Side-chain swaps in a minibinder against a Streptomyces NTF2 family protein

The target was a nuclear transport factor 2 (NTF2) family protein from Streptomyces, or possibly one domain of it.

Target sequence: MVSTPQQTWQVGAEPDDELVKARIACLDVIATFFRLIDTSQAAKALELFTDDAELIVGGMVASGDHLRRTLLDKESDGIKRVYLPGESSFWLVTPNVALADTPLQVFRFHPGQGTDTSAFTITHIRDRFVRNEQRVWRVSRRVVTVLADGV

Starting binder sequence: EEDFSPEEMLDILVDFLLENPPPEARNKILSPQEMIDYMAKLADSNEPGKSKRRRRSKKKYRRLIAAARENYPEFAEFIESQ

The two are predicted to dock like this:
């Protein structure tokens, strides 16, 4: 009997239960984050990150208080934002470590310059997730890459 | 033979994958073999995969790949236990 070559990933194949559970939980974290940001609950959105989490944008690293301020300052800058995340790609690396790559459109409406005028940014958000002992997934690192800026 | 601990190897692999997600593999469990082979593929290219914020050393990745392959059963068992 010749051993079968390692199967390549096949679209449409039923996934392992472990993958399904991790993916659903992590994608729920992503969706919940943007829902909280959209409703001016950035402080609560911060709870979806680990205490030592890092946000990386253009080489700048924000963690701890800097991360907190980065999320909160957008609530008071007078710019209305709408976040439209697309479908994430997801990889389970160990039972407790996962990665996602999420395309994101961000529309910005600036008061006093015509609320009908919008600017948009297309980004990719790459998240590292860790699961704790209570089986709760949180973001431990987020890398934001701007792909296009259509002002 | 300087050695990476299994924890260091995992940390380096995960950060590499975060910066260089596999283009063909979506919504899957990545095996230890797949991770090592993917890293090796990018380390051998003329563009090393991560060209952005942090400096990167092809030498470090190649040393990690060699260490993981030399002691693959222990490496794979550690990864799968995490």
């Amino acid at each position: 009997m010749v051993s079968t070559p390692q199967q390549t990933w096949q679209v449409g194949a039923e996934p392992d239960d472990e993958l399904v559970k991790a993916r659903i939980a992590c994608l729920d974290v992503i969706a919940t984050f943007f829902r909280l940001i959209d409703t001016s609950q950035a402080a609560k959105a911060l709870e979806l990150f680990t205490d030592d989490a890092e946000l990386i944008v253009g080489g700048m690293v924000a963690s701890g208080d800097h991360l907190r301020r980065t999320l909160l300052d957008k609530e008071s800058d007078g710019i209305k934002r709408v976040y439209l995340p697309g479908e994430s790609s997801f990889w389970l690396v160990t039972p407790n470590v996962a990665l996602a790559d999420t395309p994101l459109q961000v529309f910005r409406f600036h008061p006093g310059q015509g609320t009908d005028t919008s600017a948009f940014t297309i980004t990719h958000i790459r998240d590292r997730f860790v699961r704790n002992e209570q089986r709760v997934w949180r973001v431990s690192r987020r890398v934001v890459t701007v792909l296009a800026d259509g002002v | 033979e300087e050695d990476f601990s299994p924890e260091e190897m995992l940390d380096i692999l995960v950060d590499f994958l975060l910066e260089n997600p596999p283009p063909e593999a979506r919504n899957k469990i990545l095996s230890p073999q797949e991770m090592i082979d993917y890293m090796a593929k990018l380390a051998d290219s003329n563009e090393p995969g991560k060209s952005k914020r942090r400096r990167r050393s092809k030498k470090k990745y190649r040393r990690l790949i060699a260490a993981a392959r030399e002691n693959y059963p222990e490496f794979a068992e550690f990864i799968e236990s995490q």

All structures and outcomes below were predicted by computer, not measured.

Trial 1 changed Ala25 to Val, Asn27 to Glu and Ile29 to Leu in the starting binder, which served as the template, or best design so far. In this loop, Ala25 had made a backbone hydrogen bond to target Trp91, Asn27 had bonded to target Arg23 and Phe90, and Ile29 had packed against target Asp16, Leu19 and Leu92. The variant ranked worse. The binder shifted, the Trp91 and Phe90 bonds disappeared, and Leu29 moved along to target residues 92 to 95, suggesting that the loop had slipped out of register.

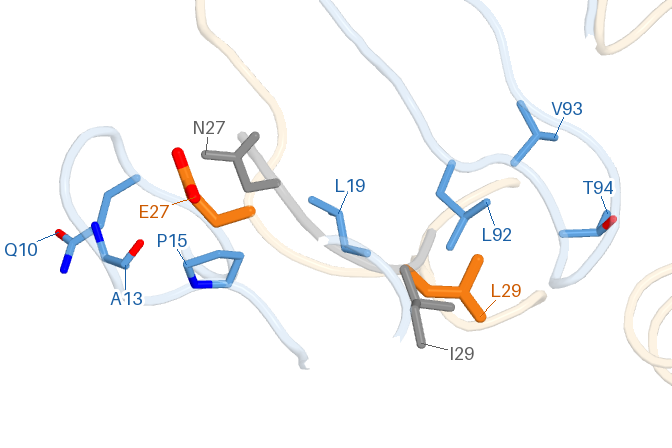
Asn27 to Glu and Ile29 to Leu near target Ala13, Leu19 and Leu92, with the old binder laid onto the new pose (old side chains gray, new ones orange, target residues blue). Dashes in these pictures mark polar contacts in a single prediction; a bond that most other predictions lack is treated as absent in the text.

Trial 2 changed Leu18 to Arg and Pro22 to Phe. Leu18, in the first helix, had nestled among target Leu99, Val143, Arg126, Arg128 and Arg141, while Pro22 had rested on target Trp91. The result was a large predicted loss, with no reliable pose. A positive charge probably suited that arginine-lined pocket poorly, although replacing the rigid proline may also have mattered.

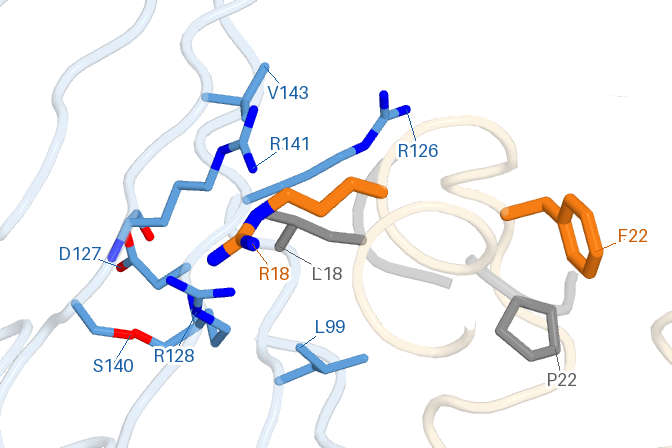
Leu18 to Arg and Pro22 to Phe, laid onto the template's pose, with target Leu99, Arg126, Arg128 and Arg141.

Trial 3 changed Leu17 to Ile and Arg26 to Glu. Leu17 had grazed target Leu99, and the loop residue Arg26 had packed on target Trp9 and hydrogen-bonded to Ser89. Predicted binding was essentially unchanged, and the template stayed. Ile17 packed against Leu99, while Glu26 kept Trp9 and bonded to target Phe90 and Trp91, which may have offset the lost Ser89 bond.

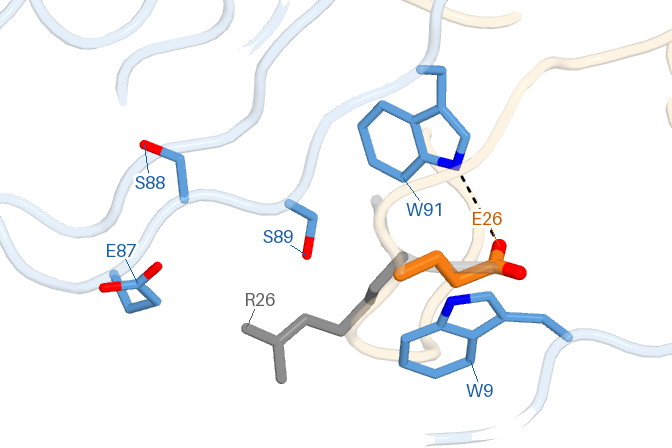
Arg26 to Glu beside target Trp9, Ser89 and Trp91.

Trial 4 changed two loop residues, Pro21 to Asn and Arg53 to Ala. Pro21 had lain against target Trp91 and Arg126, whereas Arg53 had no consistent contact. The variant came out far behind in the prediction. Asn21 kept only Trp91, and the binder moved, pulling its Val14 off target Val97 and Arg128. The proline ring may have held the first helix in place, though neither swap was tested alone.

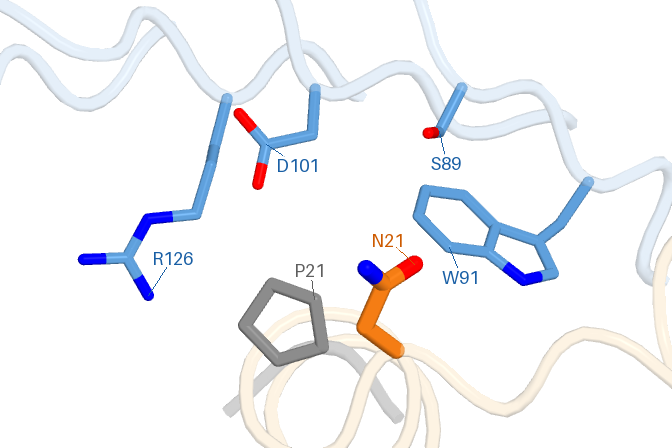
Pro21 to Asn near target Trp91 and Arg126.

Trial 5 changed Leu30 to Glu and Ile79 to Val. Leu30 had packed on target Trp91 and paired its backbone with Leu92, while Ile79, in the third helix, had only brushed target Val93, Thr94 and Pro95. The pair was expected to reduce affinity sharply, and no dependable complex emerged. A carboxylate in place of the leucine covering Trp91 seemed the likelier cause.

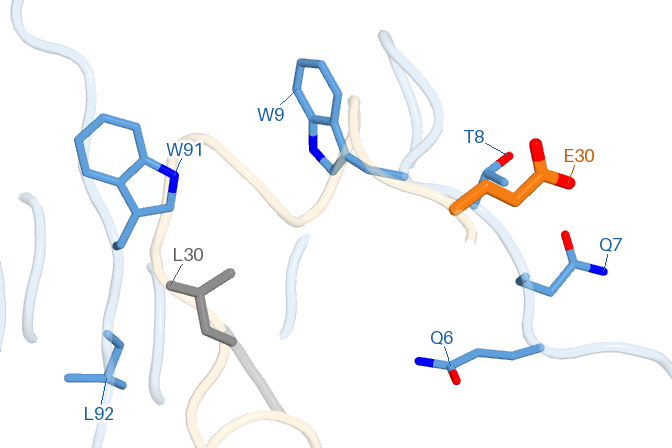
Leu30 to Glu, laid onto the template's pose, with target Trp9, Trp91 and Leu92.

Trial 6 changed Glu34 to Lys and Gln82 to Met. Glu34, in the second helix, had no lasting target contact, and the C-terminal Gln82 had packed on target Thr94 and made a backbone hydrogen bond to Asn96. The variant ranked far worse, and its placement was uncertain. These modest contacts did not explain so large a drop.

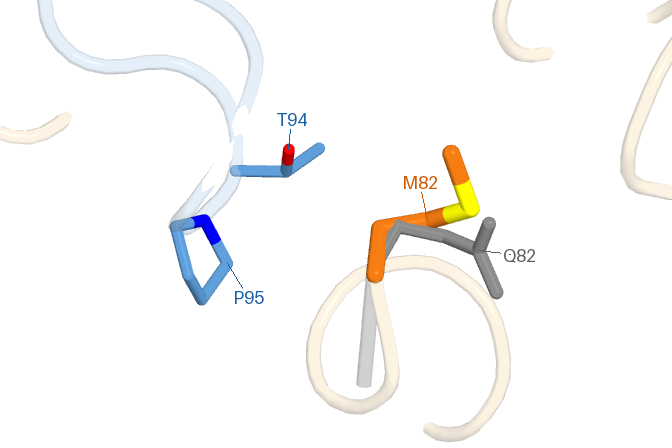
Gln82 to Met beside target Thr94 and Pro95.

Trial 7 changed Leu17 to Met, Lys28 to Gly and Arg54 to Trp. Lys28 had lain on target Trp9 and paired its backbone with Phe90 and Leu92. Leu17 had skimmed target Leu99, and Arg54 had no steady partner. Predicted binding was reduced. Gly28 kept both backbone bonds but had no side chain to cover Trp9, a plausible cost given that contacts at the other two positions were unaltered.

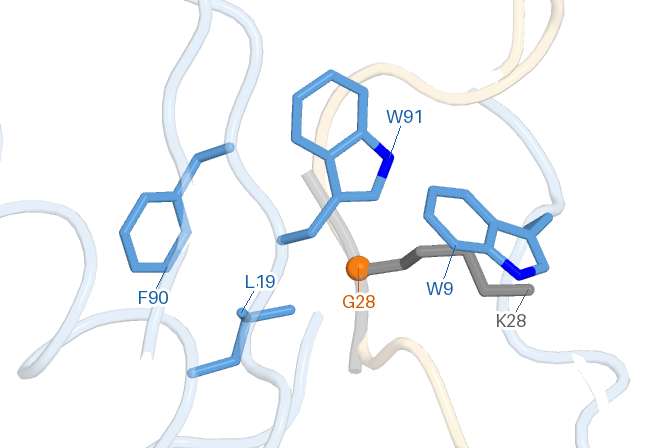
Lys28 to Gly near target Trp9, Phe90 and Trp91.

Trial 8 changed Val14 to Ile and Ser31 to Thr. Val14 had packed from the first helix against target Val97 and Arg128, and the loop residue Ser31 had no regular contact. The variant gave a predicted gain and became the template. Ile14 kept both partners and also reached target Val93, while Thr31 found none. The extra methyl group probably filled this hydrophobic patch better, although a contribution from Thr31 remained possible.

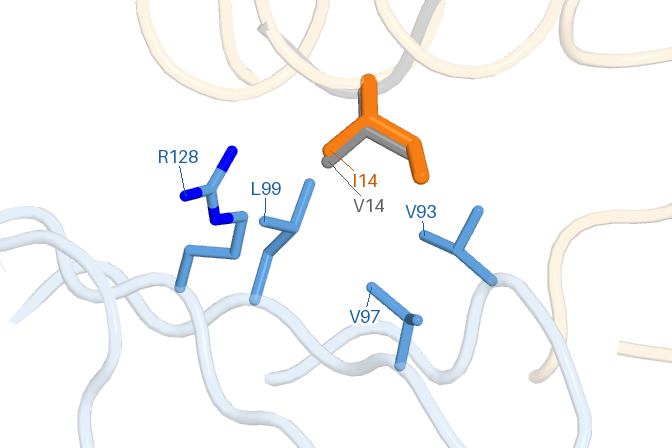
Val14 to Ile among target Val93, Val97, Leu99 and Arg128.

Trial 9 changed Pro22 to Ser, Leu30 to Arg and Glu80 to Ala. Pro22 and Leu30 had both rested on target Trp91, with Leu30 now also touching Val93, and Glu80 had just reached target Pro95. A large predicted loss followed, and the binder could not be placed reliably. Replacing two nonpolar neighbors of Trp91 with polar groups probably undermined the loop's hold.

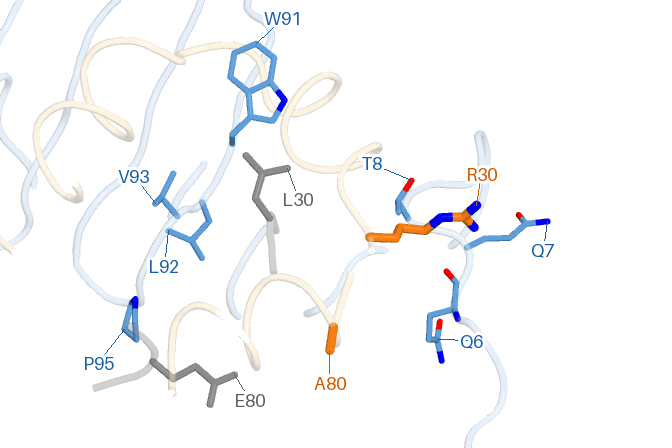
Leu30 to Arg and Glu80 to Ala, laid onto the template's pose, with target Trp91, Val93 and Pro95.

Trial 10 changed Glu19 to Val, Asn27 to Met and Lys28 to Tyr. Glu19 had lightly touched target Arg126 and Val143, Asn27 had bonded to target Arg23 and Phe90, and Lys28 had contacted target Trp9, Phe90 and Leu92. The variant ranked much worse. Val19 lost contact, Met27 lay on target Trp9 and Leu19, and Tyr28 kept Trp9 and Leu92. As in trial 1, replacing Asn27 coincided with losing its hydrogen bonds, suggesting that its small amide helped align the loop.

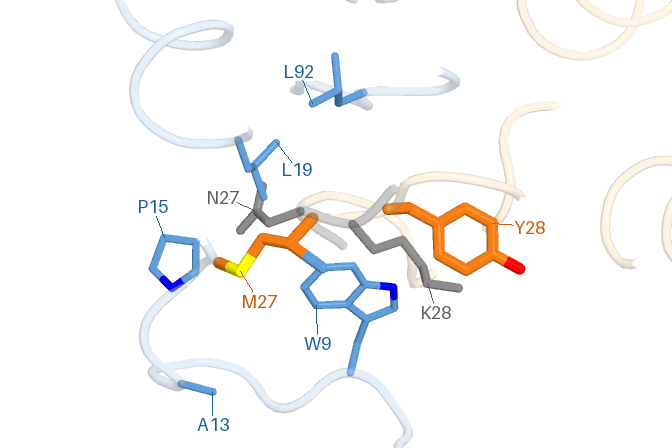
Asn27 to Met and Lys28 to Tyr near target Trp9, Leu19 and Leu92, with the old binder laid onto the new pose.

Trial 11 changed Ile29 to Leu and Glu34 to Asp. Ile29 had sat among target Asp16, Leu19 and Leu92, while Glu34 had no stable partner. The variant came out behind in the prediction. Leu29 retained only Leu92, and Asp34 gained nothing. Both Leu29 variants had lost Asp16 and Leu19, so isoleucine's branching near the backbone appeared to fit this site better.

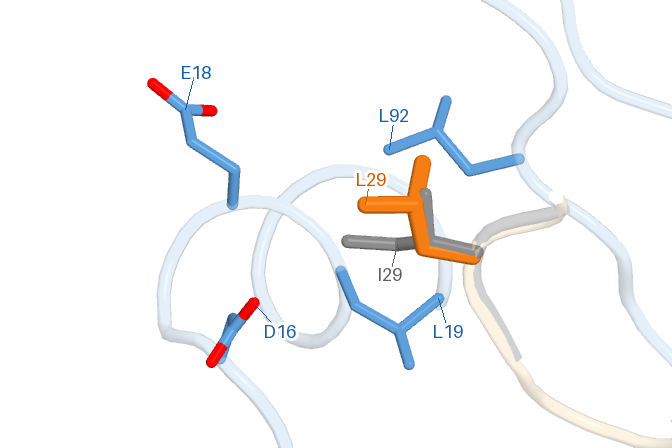
Ile29 to Leu among target Asp16, Leu19 and Leu92.

Trial 12 changed Asp15 to Ala and Ile79 to Gln. Asp15, in the first helix, had formed salt bridges with target Arg128 and Arg141, and Ile79 had grazed target residues 93 to 95. The swaps were expected to reduce affinity. Gln79 bonded to the backbone of target Val93, but Ala15 made no steady contact and the binder's Ile14 left target Val97 and Arg128. Losing the acid probably loosened the helix from this basic patch.

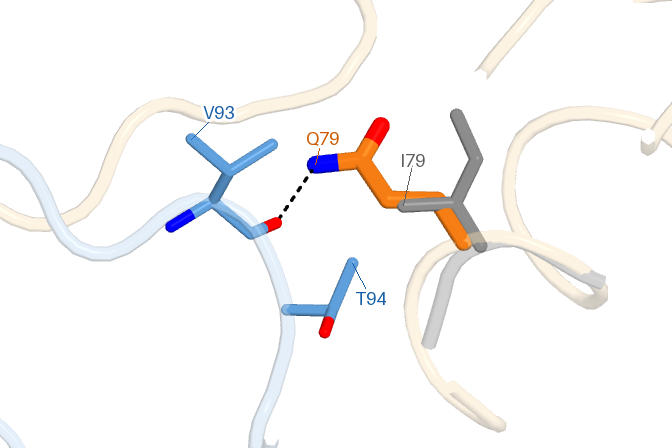
Ile79 to Gln beside target Val93 and Thr94.

Trial 13 changed Arg26 to Leu and Met35 to Ile. In this template Arg26 had formed a salt bridge with target Glu87, and Met35 had packed from the second helix onto target Val93. Predicted binding was greatly reduced. Both new side chains made only glancing contact. Since Glu26 had been tolerated in trial 3, a positive charge seemed dispensable, and the loss may instead have reflected missing polar bonds at 26 or a shorter reach at 35.

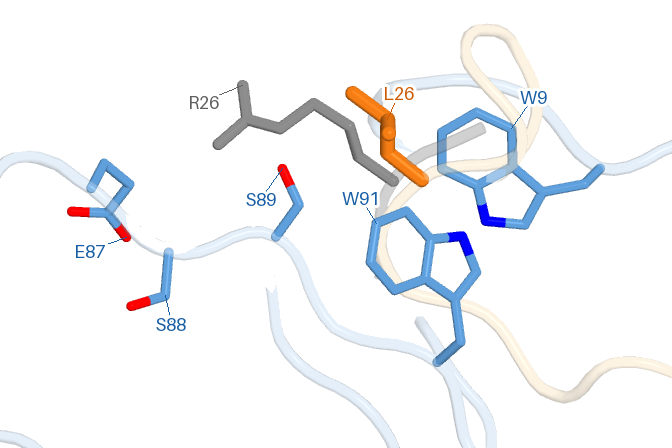
Arg26 to Leu near target Trp9, Glu87, Ser89 and Trp91.

Trial 14 changed Ala25 to Lys and Lys28 to Gln. Ala25 had made a backbone hydrogen bond to target Trp91, and Lys28 had covered target Trp9 while pairing with Phe90 and Leu92. Predicted binding was improved, and both swaps entered the template. Lys25 kept its bond, Gln28 kept Trp9 and Leu92 but not Phe90, and the binder's Pro22 gained a backbone bond to Trp91. The loop may have settled better around that tryptophan, but the contacts did not single out either swap.

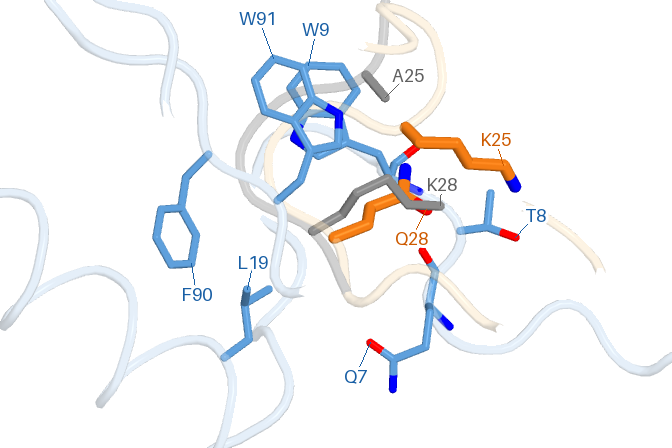
Lys28 to Gln and Ala25 to Lys near target Trp9, Phe90 and Trp91.

Trial 15 changed Gly49 to Val, Ile79 to Val and Glu80 to Ala. The loop residue Gly49 had no persistent contact, Ile79 had brushed target residues 93 to 95, and Glu80 had brushed target Pro95. The variant came out ahead in the prediction and became the template. Contacts at these positions stayed as they were, but the binder's Lys52 now packed on target Val143 and its Glu19 made a backbone bond to target Arg126. Valine, being less flexible than glycine, may have steered its loop toward the target. The presence of Val79 and Ala80 here also suggested that other swaps had driven the losses in trials 5 and 9.

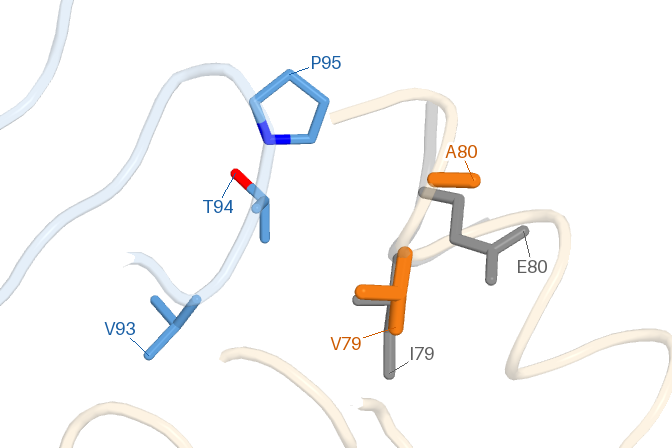
Ile79 to Val and Glu80 to Ala beside target Val93, Thr94 and Pro95.

Trial 16 changed Leu30 to Ala and Arg53 to Ile. Leu30 had packed on target Trp91 and Val93. Arg53 had by now reached the target, forming a salt bridge with its Glu54 and lying against its Ile56 and like-charged Arg141. The variant ranked far worse. Ala30 kept Val93 and the backbone bond to target Leu92 but lost Trp91, and Ile53 kept only Ile56. Either loss could have contributed, though every variant lacking Leu30 had suffered a large predicted loss.

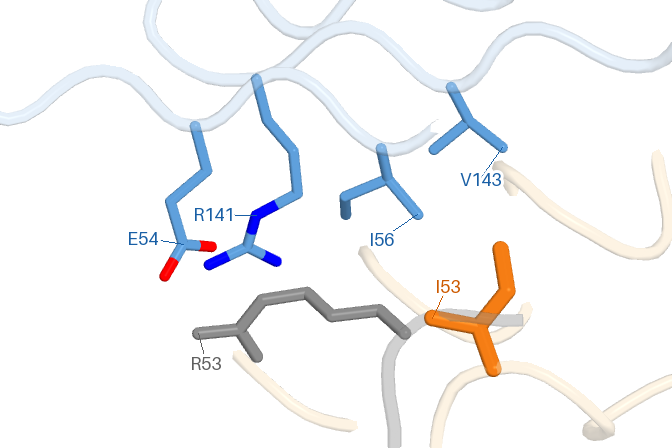
Arg53 to Ile near target Glu54, Ile56 and Arg141.

The best design overall came from trial 15 and carried Ile14, Lys25, Gln28, Thr31, Val49, Val79 and Ala80. It ranked far better than the starting binder, with a confidently predicted interface.

Final binder sequence: EEDFSPEEMLDILIDFLLENPPPEKRNQILTPQEMIDYMAKLADSNEPVKSKRRRRSKKKYRRLIAAARENYPEFAEFVASQ

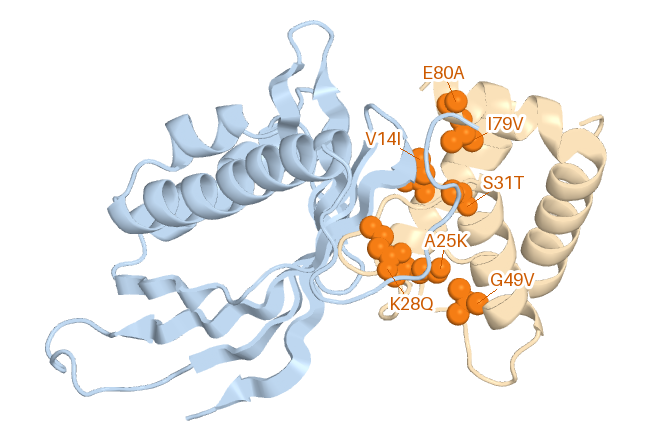
The final complex, with the target in pale blue, the binder in pale orange and side chains that differ from the start as orange spheres.

Although swaps were never tested singly, the predictions favored two main anchors. One was a helix lying across the target's strands, with Ile14 on target Val93 and Val97, Leu18 in the pocket by target Leu99 and Val143, and an acid at 15 facing target Arg141. The other was a loop paired with the backbone of target Phe90 and Leu92. There the predictions favored nonpolar Pro21, Pro22 and Leu30 around target Trp91, a small amide at 27, a side chain such as Gln28 over target Trp9, and Ile29 against target Leu19. A polar residue at 26, Met35 on target Val93 and Arg53 near target Glu54 appeared to add support. The predictions disfavored designs that put a charge at 18 or 30, shortened Leu30, replaced either proline or Asn27, removed the acid at 15, or placed glycine at 28 or leucine at 29.